The target is a fibronectin type-III domain of human collagen alpha-1(XX).

Target sequence: PRHLGFSDVSHDAARVFWEGAPRPVRLVRVTYVSSEGGHSGQTEAPGNATSATLGPLSSSTTYTVRVTCLYPGGGSSTLTGRVTTKKA

Starting nanobody, numbered sequentially rather than by an antibody scheme: QVQLVETGGGLVQAGGSLRLSCAASGRTIRNFWLAWFRQAPGTEREFVALIGRRGSTEYADSVKGRFVISRDNDKNMAYLQMNSLKSEDTAIYYCGALEVTDGDYTINEDTFDYWGQGTQVTVSS

Computed backbone of the complex, before any changes:
């Protein structure tokens, strides 16, 4: 992954988008953690995915989002971004 | 500076197809994310499709499976192939360009650095 884009941001969800890696990816792991801590989530996506849905999220809350591409034979790469949900 | 000009809009019957083009000039689009947004009367400009520098795409749920965004960096062009058109697709369609640097982006009309003037798409029943 290179840069994260966030779309369809609402009070309880967001879409995260990343540019695909220049090599095959076995699995993509997406994690999100609220800035105050204590709230977190994780989802996995197929290696060819370039987007995922984040949620359910708390309103008016900033999350640190990490997208990790896991490669065949080992190794990984990670991109970090932040997104803030809307007021409810 | 990047100038964007959309073409290819027009009147089309429901169920039909239309291909929009976005010609860029001034600078190469190679380091830009490119997007199509649309605006119907009385609404905000809404996201339609996004394509990253190496061809990764994201679509609004309302067009997923029907629209295809593409780019041709050598010709400095972006395209939106619209299939299975519905009356609710009637809108002015805008091409946008976002120069990608370090950081992350929220994808909305305020994020994009450059916009075209738009092209009208009208879908008749």
């Amino acid at each position: 992954p290179r840069h994260l884009g966030f779309s369809d941001v609402s009070h309880d969800a967001a879409r995260v988008f990343w540019e695909g890696a220049p090599r095959p990816v076995r699995l993509v792991r997406v994690t999100y953690v609220s800035s105050e801590g204590g709230h977190s989530g994780q989802t996995e996506a197929p290696g060819n995915a370039t987007s995922a849905t984040l949620g359910p999220l708390s309103s008016s809350t900033t999350y640190t989002v990490r997208v990790t591409c896991l490669y065949p034979g080992g190794g990984s790469s990670t991109l970090t971004g932040r997104v803030t949900t809307k007021k409810a | 500076q990047v100038q964007l000009v959309e073409t290819g809009g027009g009147l089309v019957q429901a169920g039909g197809s239309l291909r929009l083009s976005c010609a860029a000039s001034g600078r190469t689009i190679r380091n830009f994310w490119l997007a199509w947004f649309r605006q119907a009367p009385g609404t905000e400009r809404e996201f339609v499709a996004l394509i990253g520098r190496r061809g990764s795409t994201e679509y609004a749920d309302s067009v997923k499976g029907r629209f295809v965004i593409s780019r041709d960096n050598d010709k400095n062009m972006a395209y939106l192939q619209m299939n299975s058109l519905k009356s609710e697709d009637t809108a002015i369609y805008y091409c946008g360009a976002l120069e990608v640097t370090d950081g992350d982006y929220t994808i909305n009309e305020d994020t994009f650095d450059y916009w075209g003037q738009g092209t009208q798409v009208t879908v008749s029943s």

All structures and binding effects here are computed, not measured, and may be mistaken.

The first design carries Asp102Asn/Ile107Ala, and the predicted verdict is strongly destabilizing for binding. Both positions are in the binder's CDR3. Asp102 only grazes target His3, but Ile107 lies along the target strand at Gly5, Phe6 and Ser7, with backbone hydrogen bonding to Phe6. The variant has no reliable modelled placement. Alanine's smaller nonpolar surface is a plausible cause, though the swaps cannot be separated. The starting design remains the parent sequence.

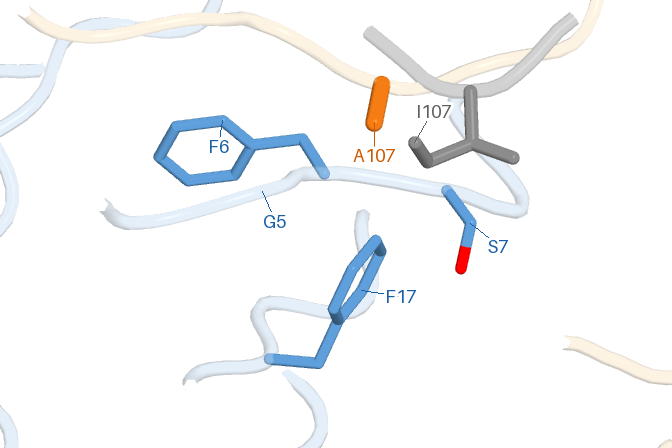
Ile107Ala beside target Gly5, Phe6, Ser7 and Phe17, with the old side chain in gray, the new one in orange and target residues in blue. Throughout, dashed lines are the polar contacts of just the one model drawn; the description keeps to bonds found in a majority of the models.

After Gly52Phe/Val100Thr, the binder is predicted to hold the target far more loosely than the parent sequence does. Gly52 in CDR2 sits just within reach of target Phe17 and Glu19, while Val100 in CDR3 rests against target His3. No dependable complex emerges. A ring may not fit where glycine was, or threonine's hydroxyl may spoil a nonpolar contact. Neither swap is kept.

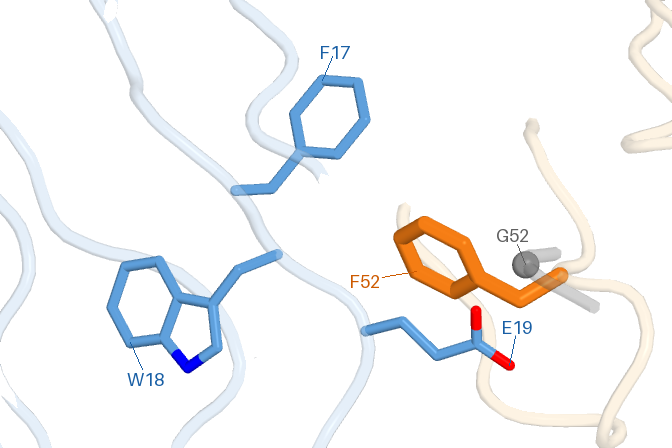
Gly52Phe with target Phe17, Trp18 and Glu19.

According to the prediction, Ser56Ile/Val100Ser makes the binder worse at holding the target. Ser56 in CDR2 touches target Phe17 and Thr50 and hydrogen-bonds to the backbone of target Gly20. Isoleucine lacks the hydroxyl for that bond, and serine at 100 offers target His3 less surface than valine. The variant's position is too uncertain to show which matters, and the parent sequence stands.

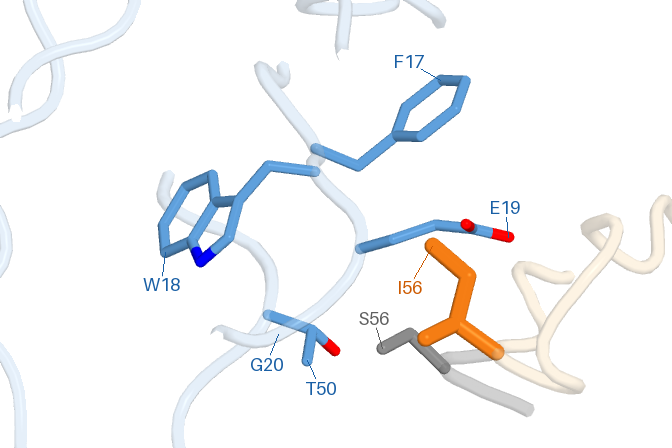
Ser56Ile with target Phe17, Trp18, Glu19, Gly20 and Thr50.

For Asp104Tyr, in CDR3, the computed verdict is strongly stabilizing for binding. The aspartate lies against target Leu4, Phe6 and Gly81 and hydrogen-bonds to the backbone of target Arg82. Tyrosine gives up that bond but rests against all of these residues, Arg82 included. This largely nonpolar patch between strands probably suits a ring better than a carboxylate, which is costly to strip of water. Elsewhere, binder Trp33 reaches target Leu4 and binder Phe47 reaches target Ser7, although binder Asp61 comes close to the similarly charged target Asp8. This design becomes the parent sequence.

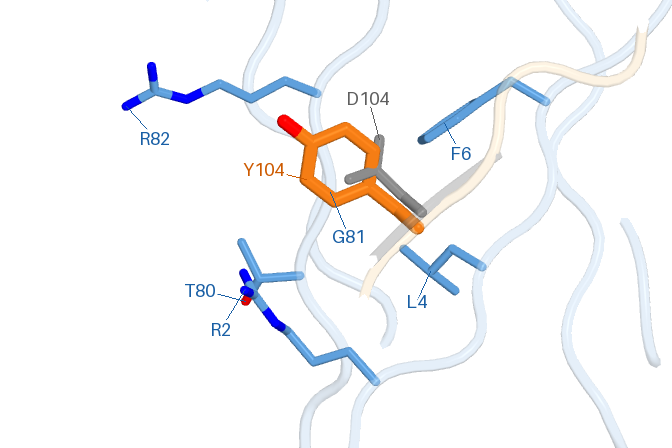
Asp104Tyr among target Arg2, Leu4, Phe6, Thr80, Gly81 and Arg82.

With Tyr105Leu, the binder's modelled grip is much looser than that of the parent sequence. The backbone of Tyr105 in CDR3 hydrogen-bonds to the backbone of target Leu4 and Phe6, much as neighbouring strands pair in a sheet. Leucine has the same backbone groups, yet the variant finds no trustworthy placement. The contacts do not explain this, but the tyrosine side chain may help hold the loop in shape. Tyr105 stays.

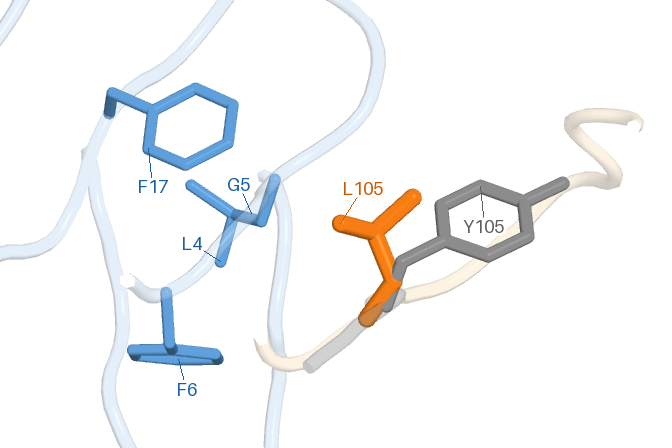
Tyr105Leu with target Leu4, Gly5, Phe6 and Phe17.

The prediction is that Arg54Asn/Tyr105Lys makes the binder far worse at holding the target. Asn54 in CDR2 keeps the arginine's hydrogen bond to the backbone of target Gly20, and Lys105 keeps the backbone pairing with target Leu4 and Phe6. Binder Asp61 even trades its proximity to target Asp8 for a salt bridge with target Arg15. These contacts leave the loss unexplained, though removal of the ring at 105 is again a suspect. The design is set aside.

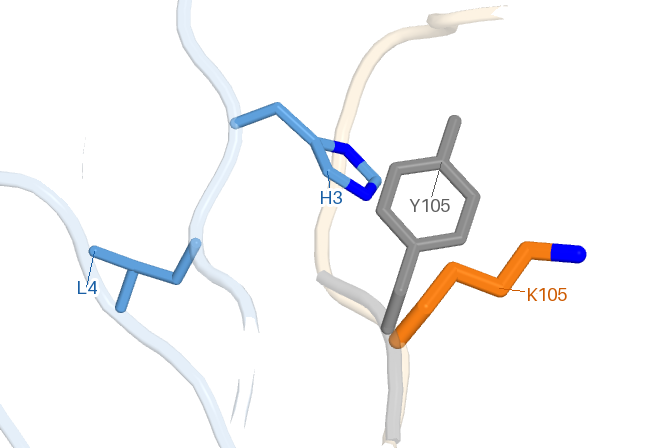
Tyr105Lys near target His3 and Leu4.

The next change is Asp102Trp/Tyr105Asp, and its predicted effect is strongly destabilizing for binding. It puts a bulky ring where the binder only skims target His3, and a short acidic side chain where the binder pairs with target Leu4 and Phe6. The modelled complex is too uncertain to read. The result fits a need for tyrosine at 105, but the tryptophan could contribute. The parent sequence is unchanged.

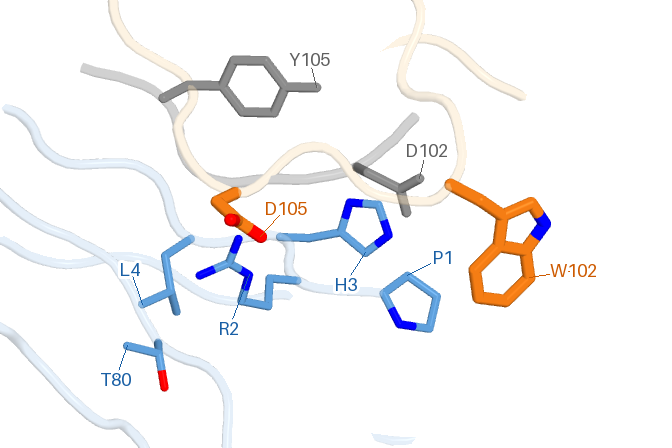
Tyr105Asp/Asp102Trp laid onto the parent sequence's pose, with target Pro1, Arg2, His3, Leu4 and Thr80.

After Ser56Leu/Gly103Gln, the binder is expected to hold on about as tightly as the parent sequence does. Leu56 keeps the serine's contact with target Phe17 but loses target Thr50. In CDR3, Gly103 only brushes target Arg2, His3 and Leu4, whereas Gln103 forms a backbone hydrogen bond with Leu4 and reaches target Leu79. Binder Ile107 shifts from target Gly5 toward Phe17, binder Trp33 leaves target Leu4, and binder Thr101 loses its backbone bond to target His3. Gains and losses may cancel, and neither swap is adopted.

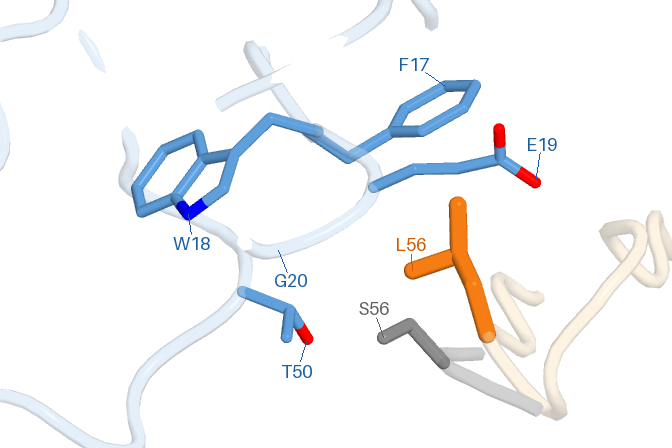
Ser56Leu with target Phe17, Trp18, Glu19, Gly20 and Thr50.

According to the prediction, Tyr105Lys/Thr106Glu leaves the binder worse at holding the target. Lys105 again preserves the backbone pairing with target Leu4 and Phe6. Next to it, Thr106 is only marginally in touch with target Phe6 and Val9, while Glu106 settles against Val9. Binder Phe47 loses target Ser7. The added contact may be too little to offset the missing tyrosine, although neither swap is isolated here. Both are dropped.

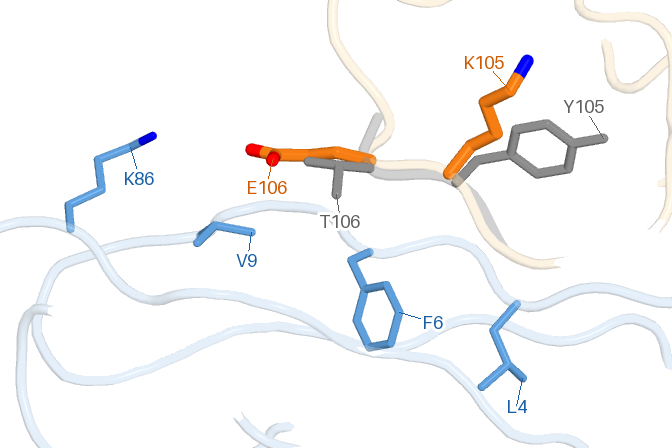
Tyr105Lys/Thr106Glu with target Leu4, Phe6, Val9 and Lys86.

For Tyr105Met/Ile107Val, the modelled verdict is strongly destabilizing for binding. Both binder residues pair with the target backbone, and valine trims the side chain lying along target Gly5, Phe6 and Ser7. The variant cannot be placed with confidence. Together with the leucine result, this suggests that being hydrophobic is not enough at 105, while the cost of Val107 alone is unknown. The parent sequence is retained.

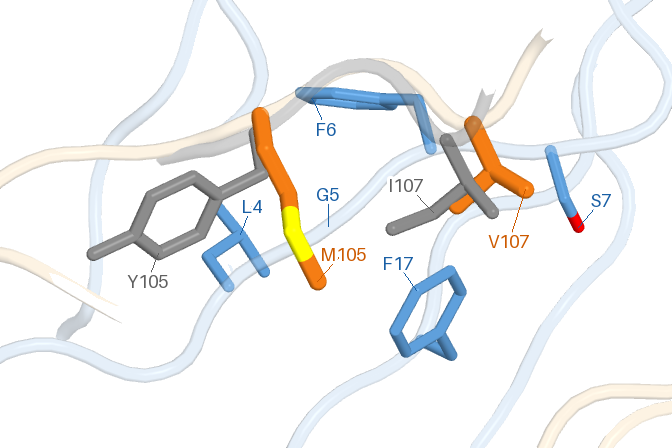
Tyr105Met/Ile107Val with target Leu4, Gly5, Phe6, Ser7 and Phe17.

After Thr101Ser, the binder is predicted to grip the target about as firmly as the parent sequence does. This CDR3 residue hydrogen-bonds to target His3 through its backbone, and serine does the same. Threonine's extra methyl group apparently contributes little. With nothing gained, Thr101 stays.

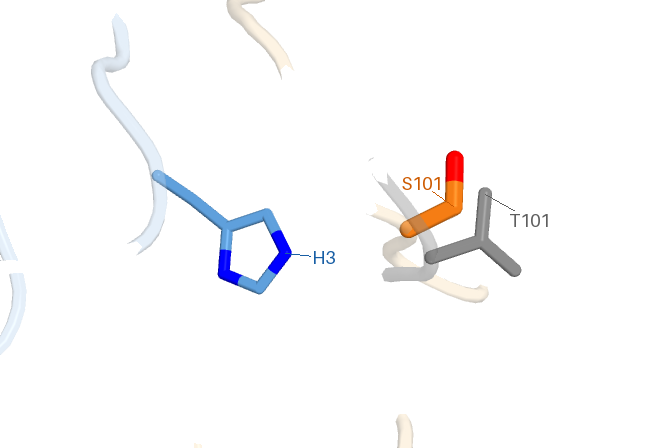
Thr101Ser beside target His3.

In the prediction, Thr57Pro makes the binder worse at holding the target. Thr57 in CDR2 has only slight contact with target Phe17 and Thr50, and proline has no lasting contact at all. Binder Ile107 gains target Phe17, but binder Arg53 loses its backbone bond and close fit with target Glu19, and binder Trp33 leaves target Leu4. Proline restricts the backbone and lacks an amide hydrogen, so it may distort CDR2. The swap is not kept.

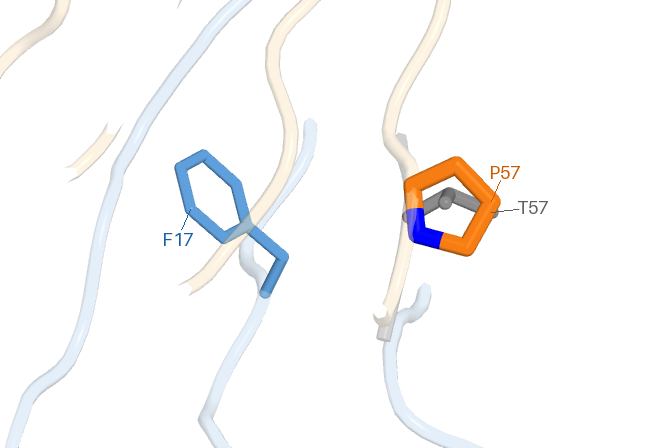
Thr57Pro near target Phe17.

The change Ser56Ala/Glu58Leu, both in CDR2, is computed to be stabilizing for binding. Ala56 touches target Phe17 and Thr50 as serine does. Leu58 gives up the glutamate's salt bridge with target Arg15 and hydrogen bond to target Ser51, while still lying against Arg15 and Phe17. Other binder residues take up Arg15: Tyr59 bonds to it through the backbone, and framework Asp61 forms a salt bridge with it, away from target Asp8. Binder Trp33 and Phe47 lose target Leu4 and Ser7, respectively. A less polar cover for Phe17, with Arg15 still paired, could explain the gain, though neither swap can claim it alone. This design becomes the parent sequence.

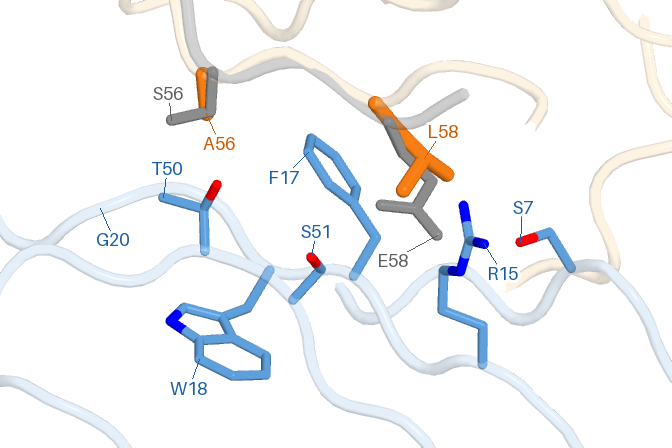
Ser56Ala/Glu58Leu with target Ser7, Arg15, Phe17, Trp18, Gly20, Thr50 and Ser51.

After Thr106Tyr/Glu109Lys, the binder is predicted to hold on more tightly than the parent sequence does. Thr106 hardly reaches target Phe6, whereas Tyr106 extends over target Val9 and Val83 and hydrogen-bonds to the backbone of target Thr84. Binder Ile107 also gains target Phe17. Position 109, further along CDR3, has no persistent target contact as either glutamate or lysine. The tyrosine, offering a ring to the valines and a hydroxyl for bonding, is the likelier contributor, but the charge reversal could act indirectly. Both swaps enter the parent sequence.

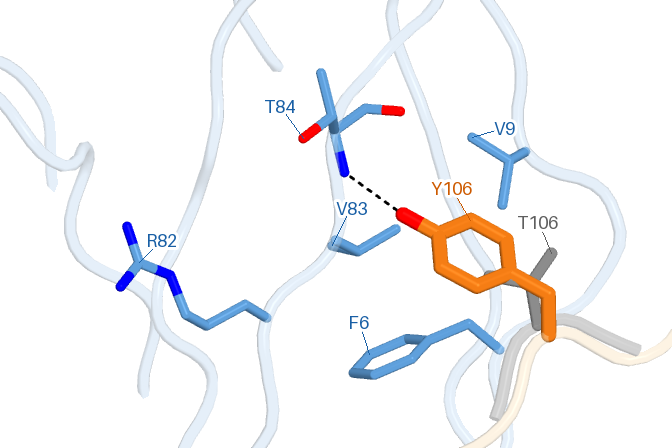
Thr106Tyr with target Phe6, Val9, Arg82, Val83 and Thr84.

According to the prediction, Arg53Met makes the binder no better or worse at holding the target. Arg53 in CDR2 forms a salt bridge with target Glu19 and hydrogen-bonds to target His3 and the backbone of target Pro1. Methionine replaces these with a bond from its own backbone to Glu19. Binder Ala56 takes over from Trp33 in resting against Glu19, and binder Thr57 gains a backbone bond to target Thr50. The arginine's polar contacts may be worth little in competition with water. Arg53 is retained.

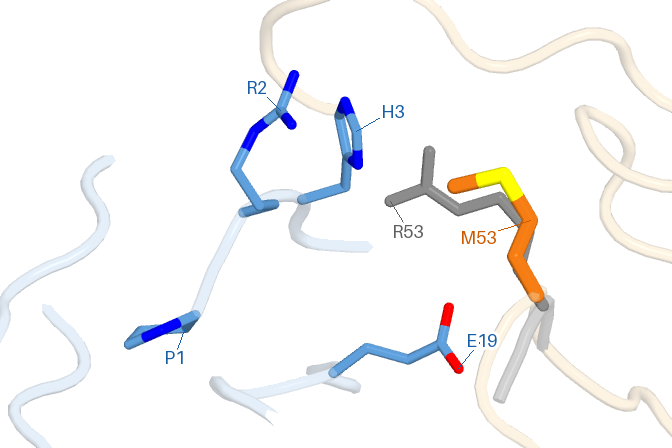
Arg53Met with target Pro1, Arg2, His3 and Glu19.

For Arg53Gly/Gly103Arg, the predicted verdict is neutral for binding. Gly53 loses the arginine's contacts but, like methionine, bonds to target Glu19 through its backbone. Arg103 exchanges the glycine's backbone bond to target His3 for one with target Leu4, and touches target Leu79 as glutamine did. The swaps could offset each other, but the earlier results suggest that both positions are tolerant. The parent sequence stays as it is.

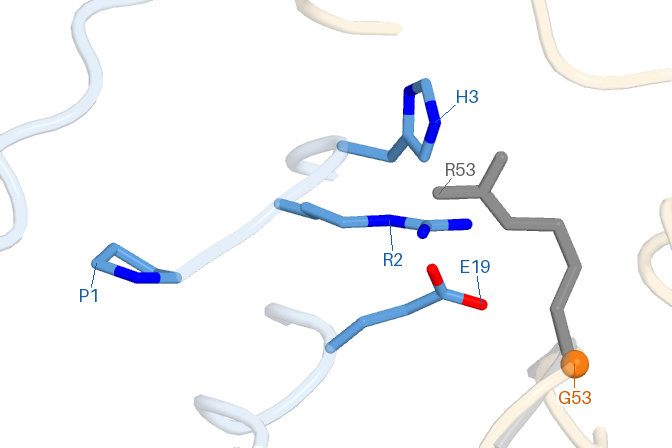
Arg53Gly with target Pro1, Arg2, His3 and Glu19.

After Thr57Ile/Leu58Lys, the binder is expected to hold the target far more loosely than the parent sequence does. Ile57, like threonine, only skirts target Phe17 and Thr50. Lys58 still touches Phe17 and gains a hydrogen bond to target Ser7 and a salt bridge with target Asp8, but it brings a positive charge close to target Arg15. Binder Tyr59 loses its backbone bond to Arg15, and binder Arg53 no longer rests against target Glu19. Repulsion plausibly outweighs the new bonds, although the isoleucine may share the blame. Neither swap is carried forward.

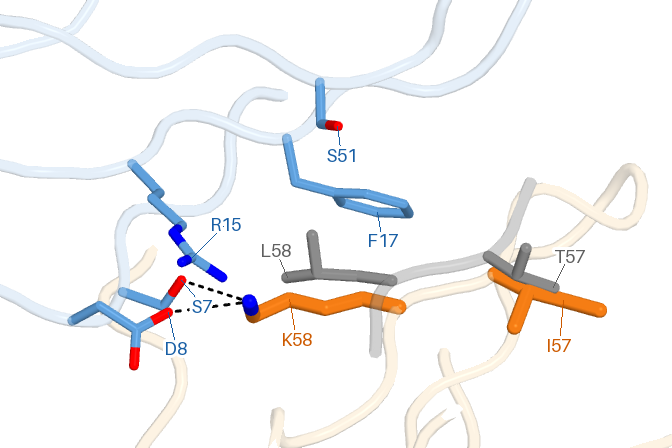
Thr57Ile/Leu58Lys with target Ser7, Asp8, Arg15, Phe17 and Ser51.

The prediction is that Tyr104Arg makes the binder much worse at holding the target. Tyrosine covers target Leu4, Phe6, Gly81 and Arg82. Arginine instead lies against target Thr80 and Gly81 and hydrogen-bonds to the Thr80 backbone, abandoning Leu4 and Phe6. Given that aspartate also fares poorly here, this nonpolar patch seems to disfavor either charge. Tyr104 stays.

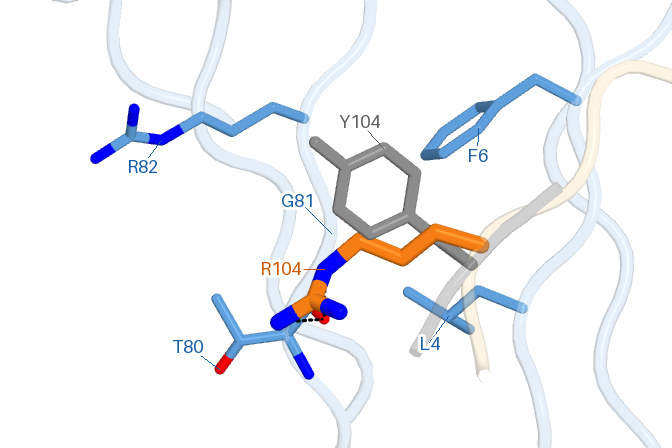
Tyr104Arg with target Leu4, Phe6, Thr80, Gly81 and Arg82.

The change Tyr104Phe is modelled as neutral for binding. Phenylalanine covers target Leu4, Phe6, Gly81 and Arg82 just as tyrosine does. Removing the hydroxyl makes little difference, which points to the ring as the useful feature. The parent sequence keeps its tyrosine.

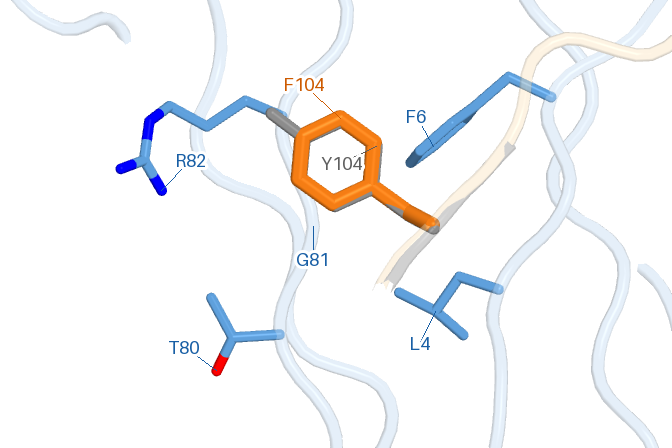
Tyr104Phe with target Leu4, Phe6, Thr80, Gly81 and Arg82.

The best design overall carries Ser56Ala/Glu58Leu/Asp104Tyr/Thr106Tyr/Glu109Lys. It is predicted to bind far better than the starting nanobody, with a confidently modelled interface.

Its sequence is: QVQLVETGGGLVQAGGSLRLSCAASGRTIRNFWLAWFRQAPGTEREFVALIGRRGATLYADSVKGRFVISRDNDKNMAYLQMNSLKSEDTAIYYCGALEVTDGYYYINKDTFDYWGQGTQVTVSS

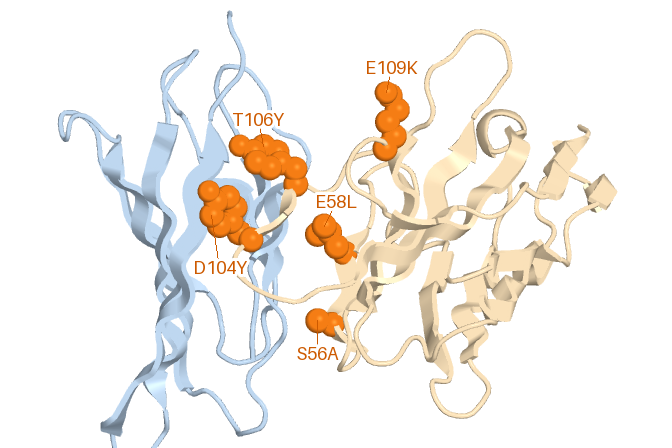
The whole final complex, with the target in pale blue, the binder in pale orange and side chains that differ from the start as orange spheres.

The predictions favor a binder whose CDR3 runs along the target strand from Leu4 to Ser7, pairing with its backbone through positions 105 and 107. The clearest preference is an aromatic ring at 104, either tyrosine or phenylalanine, over target Leu4 and Phe6. Tyrosine is favored at 105, where every design that replaces it loses predicted affinity. Tyr106 extends the interface to target Val9, Val83 and Thr84, though its benefit is seen only together with Lys109. Ile107 is best retained, as are Gly52 and Val100, but the evidence for these comes from paired swaps.

Around target Phe17, the predictions favor nonpolar side chains, with Ala56 and Leu58 joining the binder's unchanged Trp33 and Leu50, while binder Asp61 supplies the countercharge for target Arg15. Binder positions 53 and 103 appear permissive, and 101 accepts serine. They argue against a charge at 104, proline at 57 and, probably, a positive side chain at 58 next to target Arg15. Overall, covering the target's nonpolar patches while preserving the strand pairing appears to do more for predicted binding than adding salt bridges.